# Tuning an antibody Fv against a bacterial PIN domain

Our starting design is an antibody Fv modelled against a PIN domain-containing protein from Burkholderiales. The structures and binding effects described here may be plausible, but they are computed, not measured.

Target: MTSPLLRPALCVLDTQVLLDWALFDDPRVRPWAEAIQRGSVRWIYCAAMQVEALRVVHYPALARRFDPQASADKLADCFARWGQCCATPPTQHCLVCADPDDQMFLDLALAQHAANLLSRDRAVLQLARRARPLGLHIGPPESASAPG

Starting design: VH: DVQLQESGPSLVKPSQTLSLTCSVTGDSVTFKAVSWIRKFPGNRLEYMGFVKYDGDAYYNPSLKSRISITRDTSKNQYYLDLNSVTTEDTATYYCANKSLYYWGQGTLVTVSA VL: DIVLTQSPATLSVTPGNSVSLSCRASQSILKVLHWYQQKSHESPRLLIKYASTLVSGIPSRFSGSGSGTDFTLSINSVETEDFGMYFCQQDLGLLFTFGGGTKLEIK

Folding the sequences together gives this model.
Amino acid sequence: MTSPLLRPALCVLDTQVLLDWALFDDPRVRPWAEAIQRGSVRWIYCAAMQVEALRVVHYPALARRFDPQASADKLADCFARWGQCCATPPTQHCLVCADPDDQMFLDLALAQHAANLLSRDRAVLQLARRARPLGLHIGPPESASAPG
Amino acid sequence: DVQLQESGPSLVKPSQTLSLTCSVTGDSVTFKAVSWIRKFPGNRLEYMGFVKYDGDAYYNPSLKSRISITRDTSKNQYYLDLNSVTTEDTATYYCANKSLYYWGQGTLVTVSA
Amino acid sequence: DIVLTQSPATLSVTPGNSVSLSCRASQSILKVLHWYQQKSHESPRLLIKYASTLVSGIPSRFSGSGSGTDFTLSINSVETEDFGMYFCQQDLGLLFTFGGGTKLEIK
Repeated sequence: MTSPLLRPALCVLDTQVLLDWALFDDPRVRPWAEAIQRGSVRWIYCAAMQVEALRVVHYPALARRFDPQASADKLADCFARWGQCCATPPTQHCLVCADPDDQMFLDLALAQHAANLLSRDRAVLQLARRARPLGLHIGPPESASAPG
Repeated sequence: DVQLQESGPSLVKPSQTLSLTCSVTGDSVTFKAVSWIRKFPGNRLEYMGFVKYDGDAYYNPSLKSRISITRDTSKNQYYLDLNSVTTEDTATYYCANKSLYYWGQGTLVTVSA
Repeated sequence: DIVLTQSPATLSVTPGNSVSLSCRASQSILKVLHWYQQKSHESPRLLIKYASTLVSGIPSRFSGSGSGTDFTLSINSVETEDFGMYFCQQDLGLLFTFGGGTKLEIK
């Protein structure tokens, strides 16, 4: 026990990691999903992330595998039960993603001082080294132990 | 800096296929998706569709029978094909990233006999 | 299709004055509304995302408001570089749509 404080660390999930949890039931995400559900870590998001997740389930590849409405319902439930909605963060100039479609994940993680940004996206993962001095671990779910 | 650049013919005859290329240069990160948008004479903008890095594509239903959007990830290029064009397809064609933050400079395509 | 209707079509203003541009959606789009500026011979430039969030590098005289079906872009103390076309755009679903535009011109 290294922290006597009662407030859990914060994490941000990119869209693919969220889908791996909520739709694919990917065992590599399960330790983080369980930590979120028991309150050992707090998953945070903003409106743009929620809109993106709900749009993505309508993309042709996912729509062929999963019913889009059922997927949207599962994601909406996941956000409502396990996520904490935050205000849209200001742009964080200290970590700029080459793909601006992913900037929001970095912006929120930095603005809220999240300990972890979980991602499989190459543009986001390329920032991992630069993020460490800022107190942010960027990596796929399996690259870090989920809190206690 | 990331740059997008459209290229292709500036004049196409009715009934032919309009083919354009979007070249992405700059930082080596591949976009998740690239969109095509056109602006008609009179300033009306129309979203045409996108293609994802994995090749999955979405098309505006008004165009779905005539349009194909594809890519070559090894060249970081994205392609628009619009079949059976008419003079009503005369427009400036843009490529952009998914969130429409980065735009190419646009290329005017005139469809005329 | 989600139709976006912009008004007025043309807005004449003396530099230094403030203006508001309207965008109305045919159905609720929550806050999923973005504003673009396009000057002559240029590509569109994103100004405001998600109704009210100012994009990095955009002057603070630009602001946005609204939710549901009614949205407003405001320019406080218009400068000469602000003249041009303004478009709203929504991407709630897969089919993105644009408003018809408002031309901001010098009075």

Numbering runs sequentially along each chain, and binder residues are labelled VH or VL.

VH faces an acidic patch on the target. VH Lys32 forms salt bridges with target Asp102 and Asp121, VH Asn97, Lys98 and Ser99 hydrogen-bond to target Asp101, and CDR-H2 lies against target Tyr59, Pro60 and Ala61. VL follows the helix carrying target Ala48, Val51 and Arg55.

## 1. VH Phe31→Leu and VH Lys98→Ile

Together, these substitutions make predicted binding far weaker. VH Phe31 only grazes target Ala98, Asp99 and Pro100, whereas VH Lys98 pairs with target Glu52 and lies against target Asp101. The variant has no reliable docked position. Losing the salt bridge is a plausible cause, but this step cannot separate the changes.

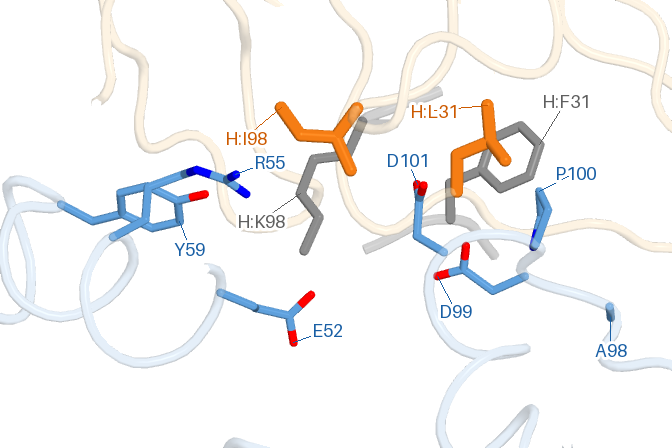
VH Phe31→Leu and Lys98→Ile near target Glu52, Arg55 and Asp101, with old side chains gray, new ones orange and target residues blue. Each close-up shows one of several predicted models, with close polar atoms joined by dashes; a bond that most other predictions lack is treated as absent in the text.

## 2. VH Tyr101→Phe and VL Asp91→Ser

This pair is predicted to bind far better. VH Tyr101 rests on target Pro100, but its replacement makes no lasting contact. VL Ser91 keeps the backbone hydrogen bond to target Arg55 and gives up the aspartate's salt bridge. These losses don't explain the gain, and neither substitution can claim it alone. Both carry forward.

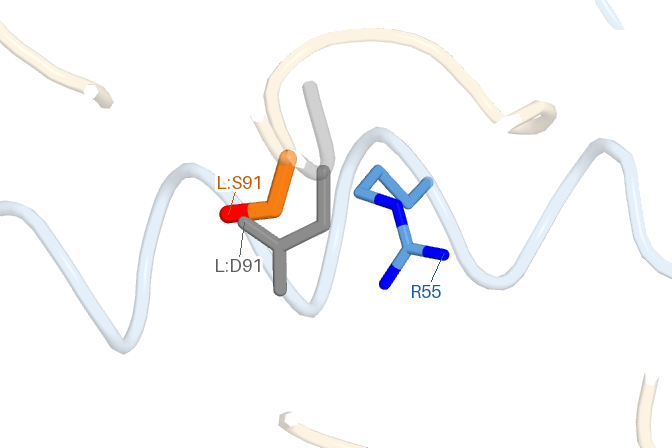
VL Asp91→Ser beside target Arg55.

## 3. VH Lys52→Glu

The variant ranks lower than the best design so far. In CDR-H2, lysine lies against target Tyr59, which the shorter glutamate hardly reaches. VH Lys98 now contacts that ring, losing its salt bridge to target Glu52 and its packing on target Asp101. The charge reversal may unsettle this network, so VH Lys52 stays.

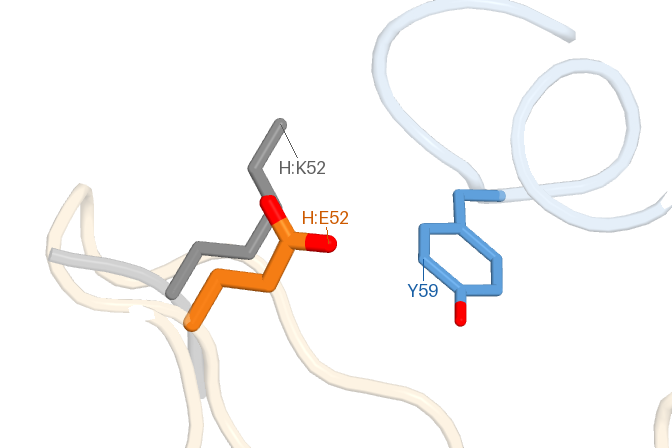
VH Lys52→Glu beside target Tyr59.

## 4. VH Ser99→Ala

Predicted binding is essentially unchanged. Removing this CDR-H3 hydroxyl costs a hydrogen bond to target Asp101, but the backbone bond survives. Meanwhile, VH Lys32 trades target Asp121 for Glu52 as a partner. The hydroxyl seems dispensable, though with nothing gained, serine remains.

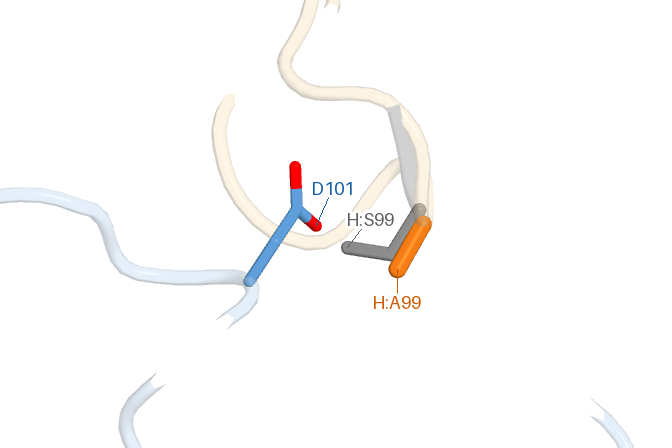
VH Ser99→Ala beside target Asp101.

## 5. VL Gly93→Arg

Here the design is predicted to bind far worse. This CDR-L3 glycine hydrogen-bonds to target Arg55 through its backbone, and with arginine the model finds no convincing complex. The loop may need glycine's small size or flexibility. Glycine is kept.

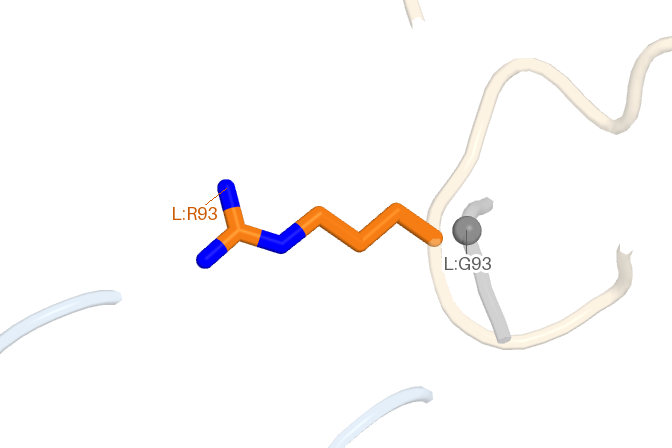
VL Gly93→Arg, with no target residue close enough to be drawn.

## 6. VH Ala33→Ile

Predicted binding is improved. Alanine at this CDR-H1 position just brushes target Asp101, while isoleucine reaches target Tyr59. Neighbouring VH Lys32 also gains a salt bridge to target Asp99. A larger hydrophobic side chain probably helps by covering more of the aromatic ring. This becomes the best design so far.

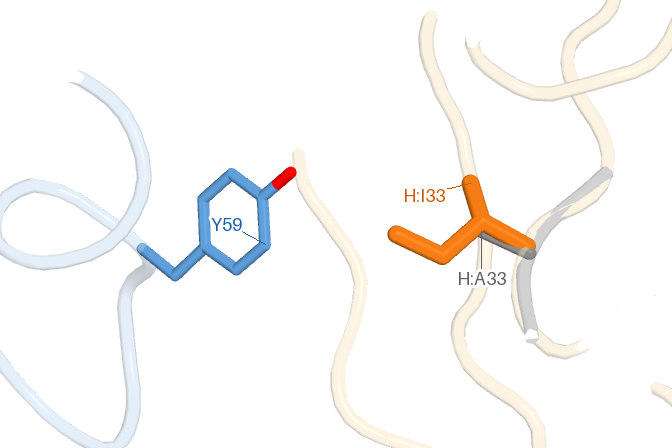
VH Ala33→Ile beside target Tyr59.

## 7. VH Lys98→Met

With methionine, the design ranks far lower. Lysine bridges to target Glu52 and meets target Asp101 through packing and a backbone hydrogen bond. The variant cannot be placed with confidence. Methionine is similarly long and flexible but neutral, which suggests that the charge matters. Lysine stays.

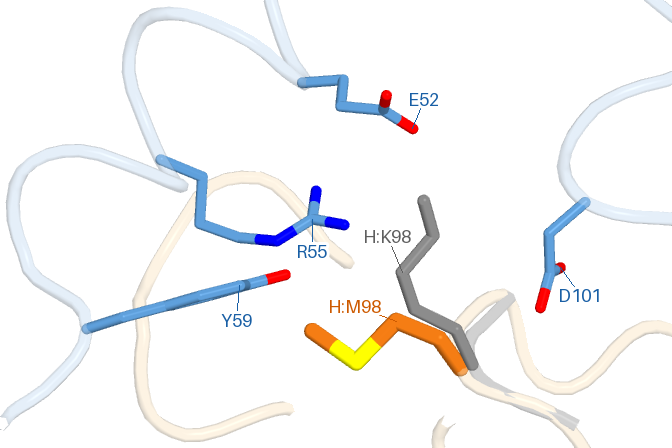
VH Lys98→Met near target Glu52, Arg55, Tyr59 and Asp101, with the variant laid onto the earlier pose.

## 8. VH Tyr58→Phe and VH Tyr102→Trp

These aromatic swaps leave predicted binding about the same. VH position 58 sits against target Pro60, and VH position 102 against target Pro100, both before and after. Any of these rings seems able to offer a proline a flat surface. Neither substitution is adopted.

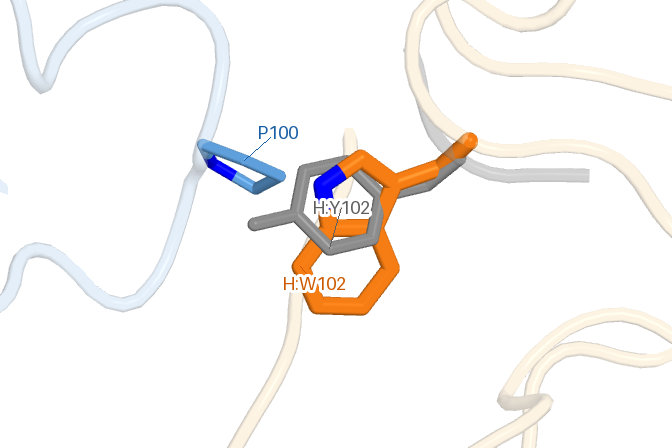
VH Tyr102→Trp beside target Pro100.

## 9. VH Asn97→Asp

Predicted binding is sharply reduced. Asparagine packs against target Asp101 and hydrogen-bonds to it. Aspartate has nearly the same shape but puts one negative charge beside another, and the backbone bonds from VH Lys98 and Ser99 to that residue disappear too. Repulsion likely disturbs this stretch of CDR-H3, so asparagine is retained.

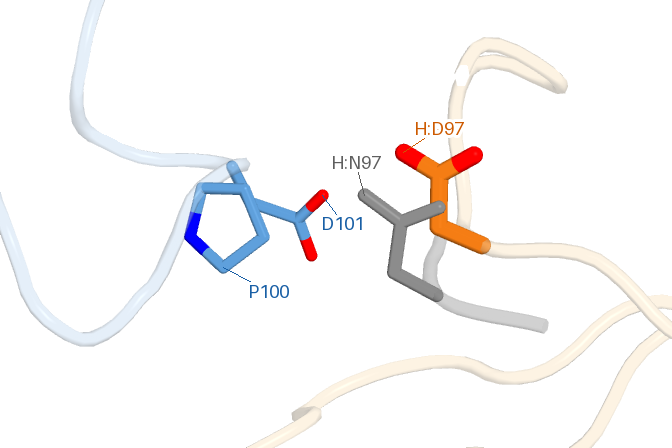
VH Asn97→Asp near target Pro100 and Asp101.

## 10. VH Phe50→Ala and VL Gly93→Arg

The combination is predicted to bind much worse. Alanine largely loses the phenylalanine's contact with target Tyr59. VL Arg93 reaches target Ala72 and pairs with target Asp73, but the pose shifts: VH Ile33 leaves target Tyr59, and VH Asp56 loses target Ala61 and Arg64. The arginine was already costly alone in step 5, so the alanine's share is unclear. Both are dropped.

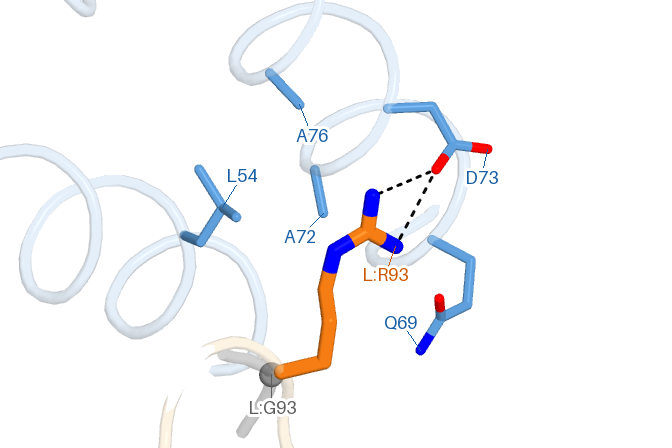
VL Gly93→Arg near target Leu54, Ala72 and Asp73, with the old binder laid onto the new pose.

## 11. VH Val29→Phe and VH Ala57→Ile

This variant ranks lower. VH position 29 goes from skimming target Ala98 and Gln126 to skimming target Arg122, while VH position 57 stays at the fringe of target Pro60. VH Tyr58 loses its packing on that proline. The extra bulk appears to buy no useful contact, and neither change is kept.

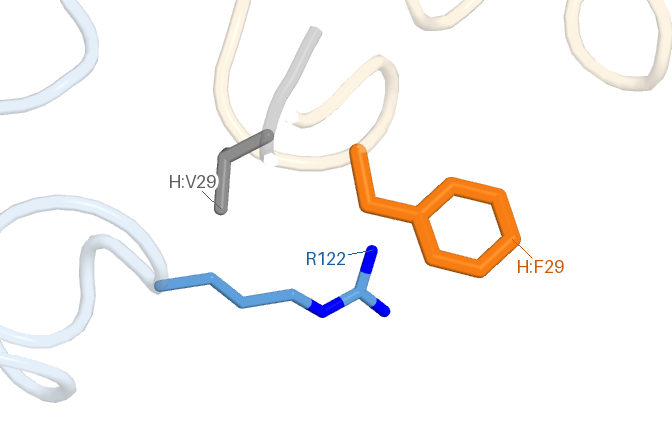
VH Val29→Phe beside target Arg122, with the old binder laid onto the new pose.

## 12. VL Val32→Gly

Predicted binding is stronger. Glycine gives up most of this CDR-L1 valine's contact with target Val51. In exchange, VL Lys31 meets target Ala47, VL Leu92 meets target Leu54, and VL Thr53 hydrogen-bonds to target Thr88. VH Asp56 loses its packing on target Pro60 and Ala61, and VL Ser91 its bond to target Arg55. Removing the side chain may let VL settle better along the helix. The substitution joins the best design so far.

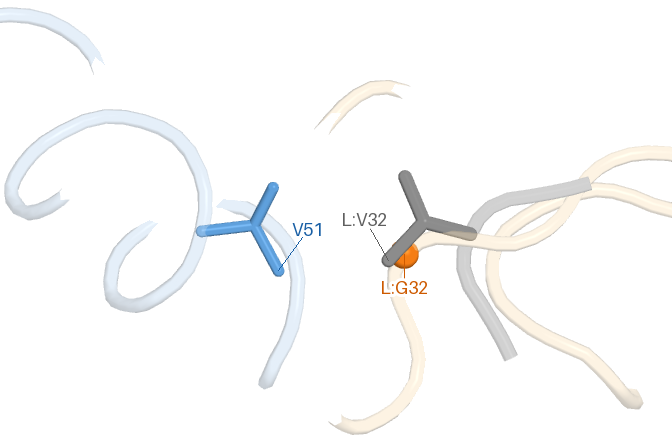
VL Val32→Gly beside target Val51.

## 13. VH Ala57→Tyr and VL Leu94→Gln

The pair ranks far lower. VH Tyr57, like alanine, scarcely meets target Pro60. VL Gln94 still packs against target His58 and Tyr59, but loses leucine's packing on target Arg55, and its backbone bond moves from there to Tyr59. VL Gly93 also releases target Arg55, although VL Ser91 regains it, and VH Ile33 loses target Tyr59. A polar amide may suit this spot poorly, but its effect isn't isolated. Both changes are discarded.

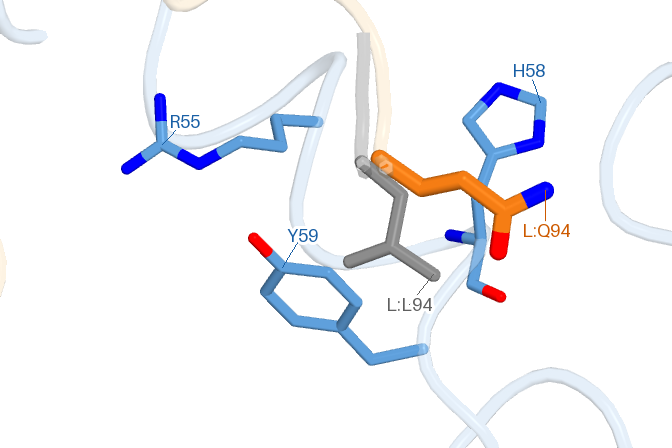
VL Leu94→Gln near target Arg55, His58 and Tyr59.

## 14. VH Ser28→Leu and VL Gly93→Glu

Predicted binding is reduced. VH position 28 remains marginal to target Ala98. VL Glu93 forms no salt bridge with target Arg55 and only grazes target His58. The backbone bonds from VL positions 93 and 94 to that arginine vanish, while VL Ser91 recovers one. This fits a preference for glycine, though the leucine could contribute. Neither carries forward.

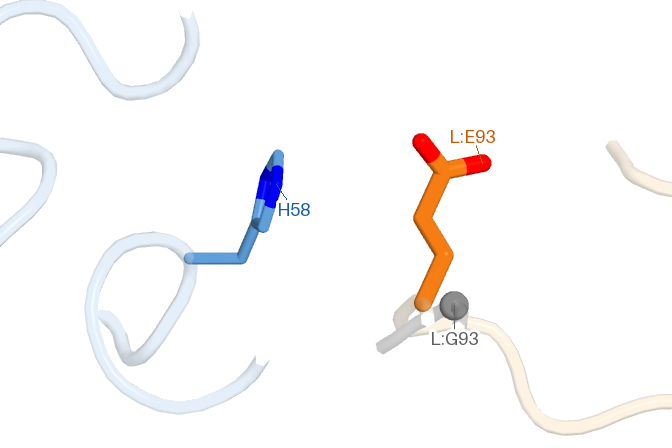
VL Gly93→Glu beside target His58.

## 15. VH Lys98→Ile

Isoleucine alone makes predicted binding far weaker. Lysine's salt bridge to target Glu52 and its hold on target Asp101 again give way to a complex with no dependable pose. As with methionine, a hydrophobic side chain seems a poor substitute for positive charge between these acids. Lysine remains.

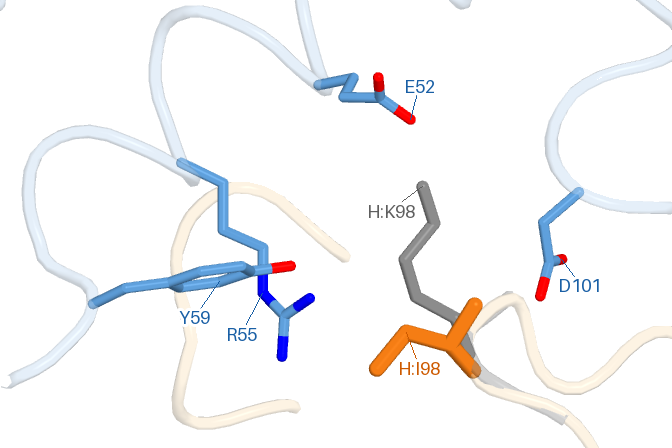
VH Lys98→Ile near target Glu52, Arg55, Tyr59 and Asp101, with the variant laid onto the earlier pose.

## What this target wants

The best design overall comes from step 12 and carries VH Ala33→Ile, VH Tyr101→Phe, VL Val32→Gly and VL Asp91→Ser. Its interface is confidently modelled, and it is predicted to bind far better than the start.

Final design: VH: DVQLQESGPSLVKPSQTLSLTCSVTGDSVTFKIVSWIRKFPGNRLEYMGFVKYDGDAYYNPSLKSRISITRDTSKNQYYLDLNSVTTEDTATYYCANKSLFYWGQGTLVTVSA VL: DIVLTQSPATLSVTPGNSVSLSCRASQSILKGLHWYQQKSHESPRLLIKYASTLVSGIPSRFSGSGSGTDFTLSINSVETEDFGMYFCQQSLGLLFTFGGGTKLEIK

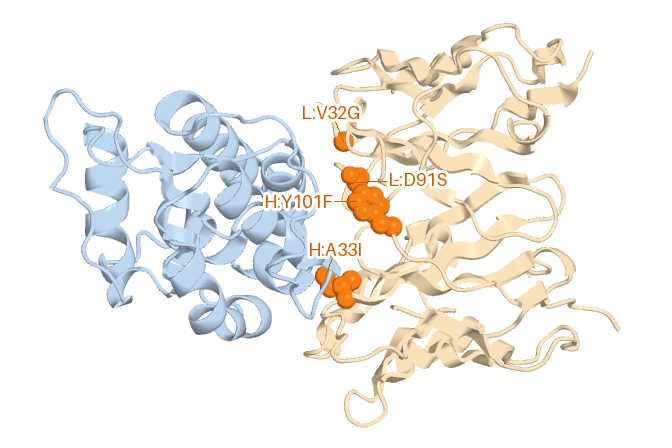
The final complex, with the target pale blue, the binder pale orange and side chains that differ from the start as orange spheres.

At the acidic patch, the predictions favor lysine at VH 98 for target Glu52 and a neutral asparagine at VH 97 for target Asp101. VH Lys32, though never varied, pairs with target Asp99, Asp102 and Asp121.

Around target Tyr59, they favor hydrophobic cover from VH Ile33, alongside VH Phe50 and VL Leu94, although those two were changed only in combinations. Aromatic rings at VH 58 and 102 meet the target's prolines. Along the helix, glycine is preferred at VL 32 and 93, with the CDR-L3 backbone holding target Arg55.

The changes to avoid, by these predictions, are a hydrophobic residue at VH 98, an acid at VH 52 or 97, and a long charged side chain at VL 93.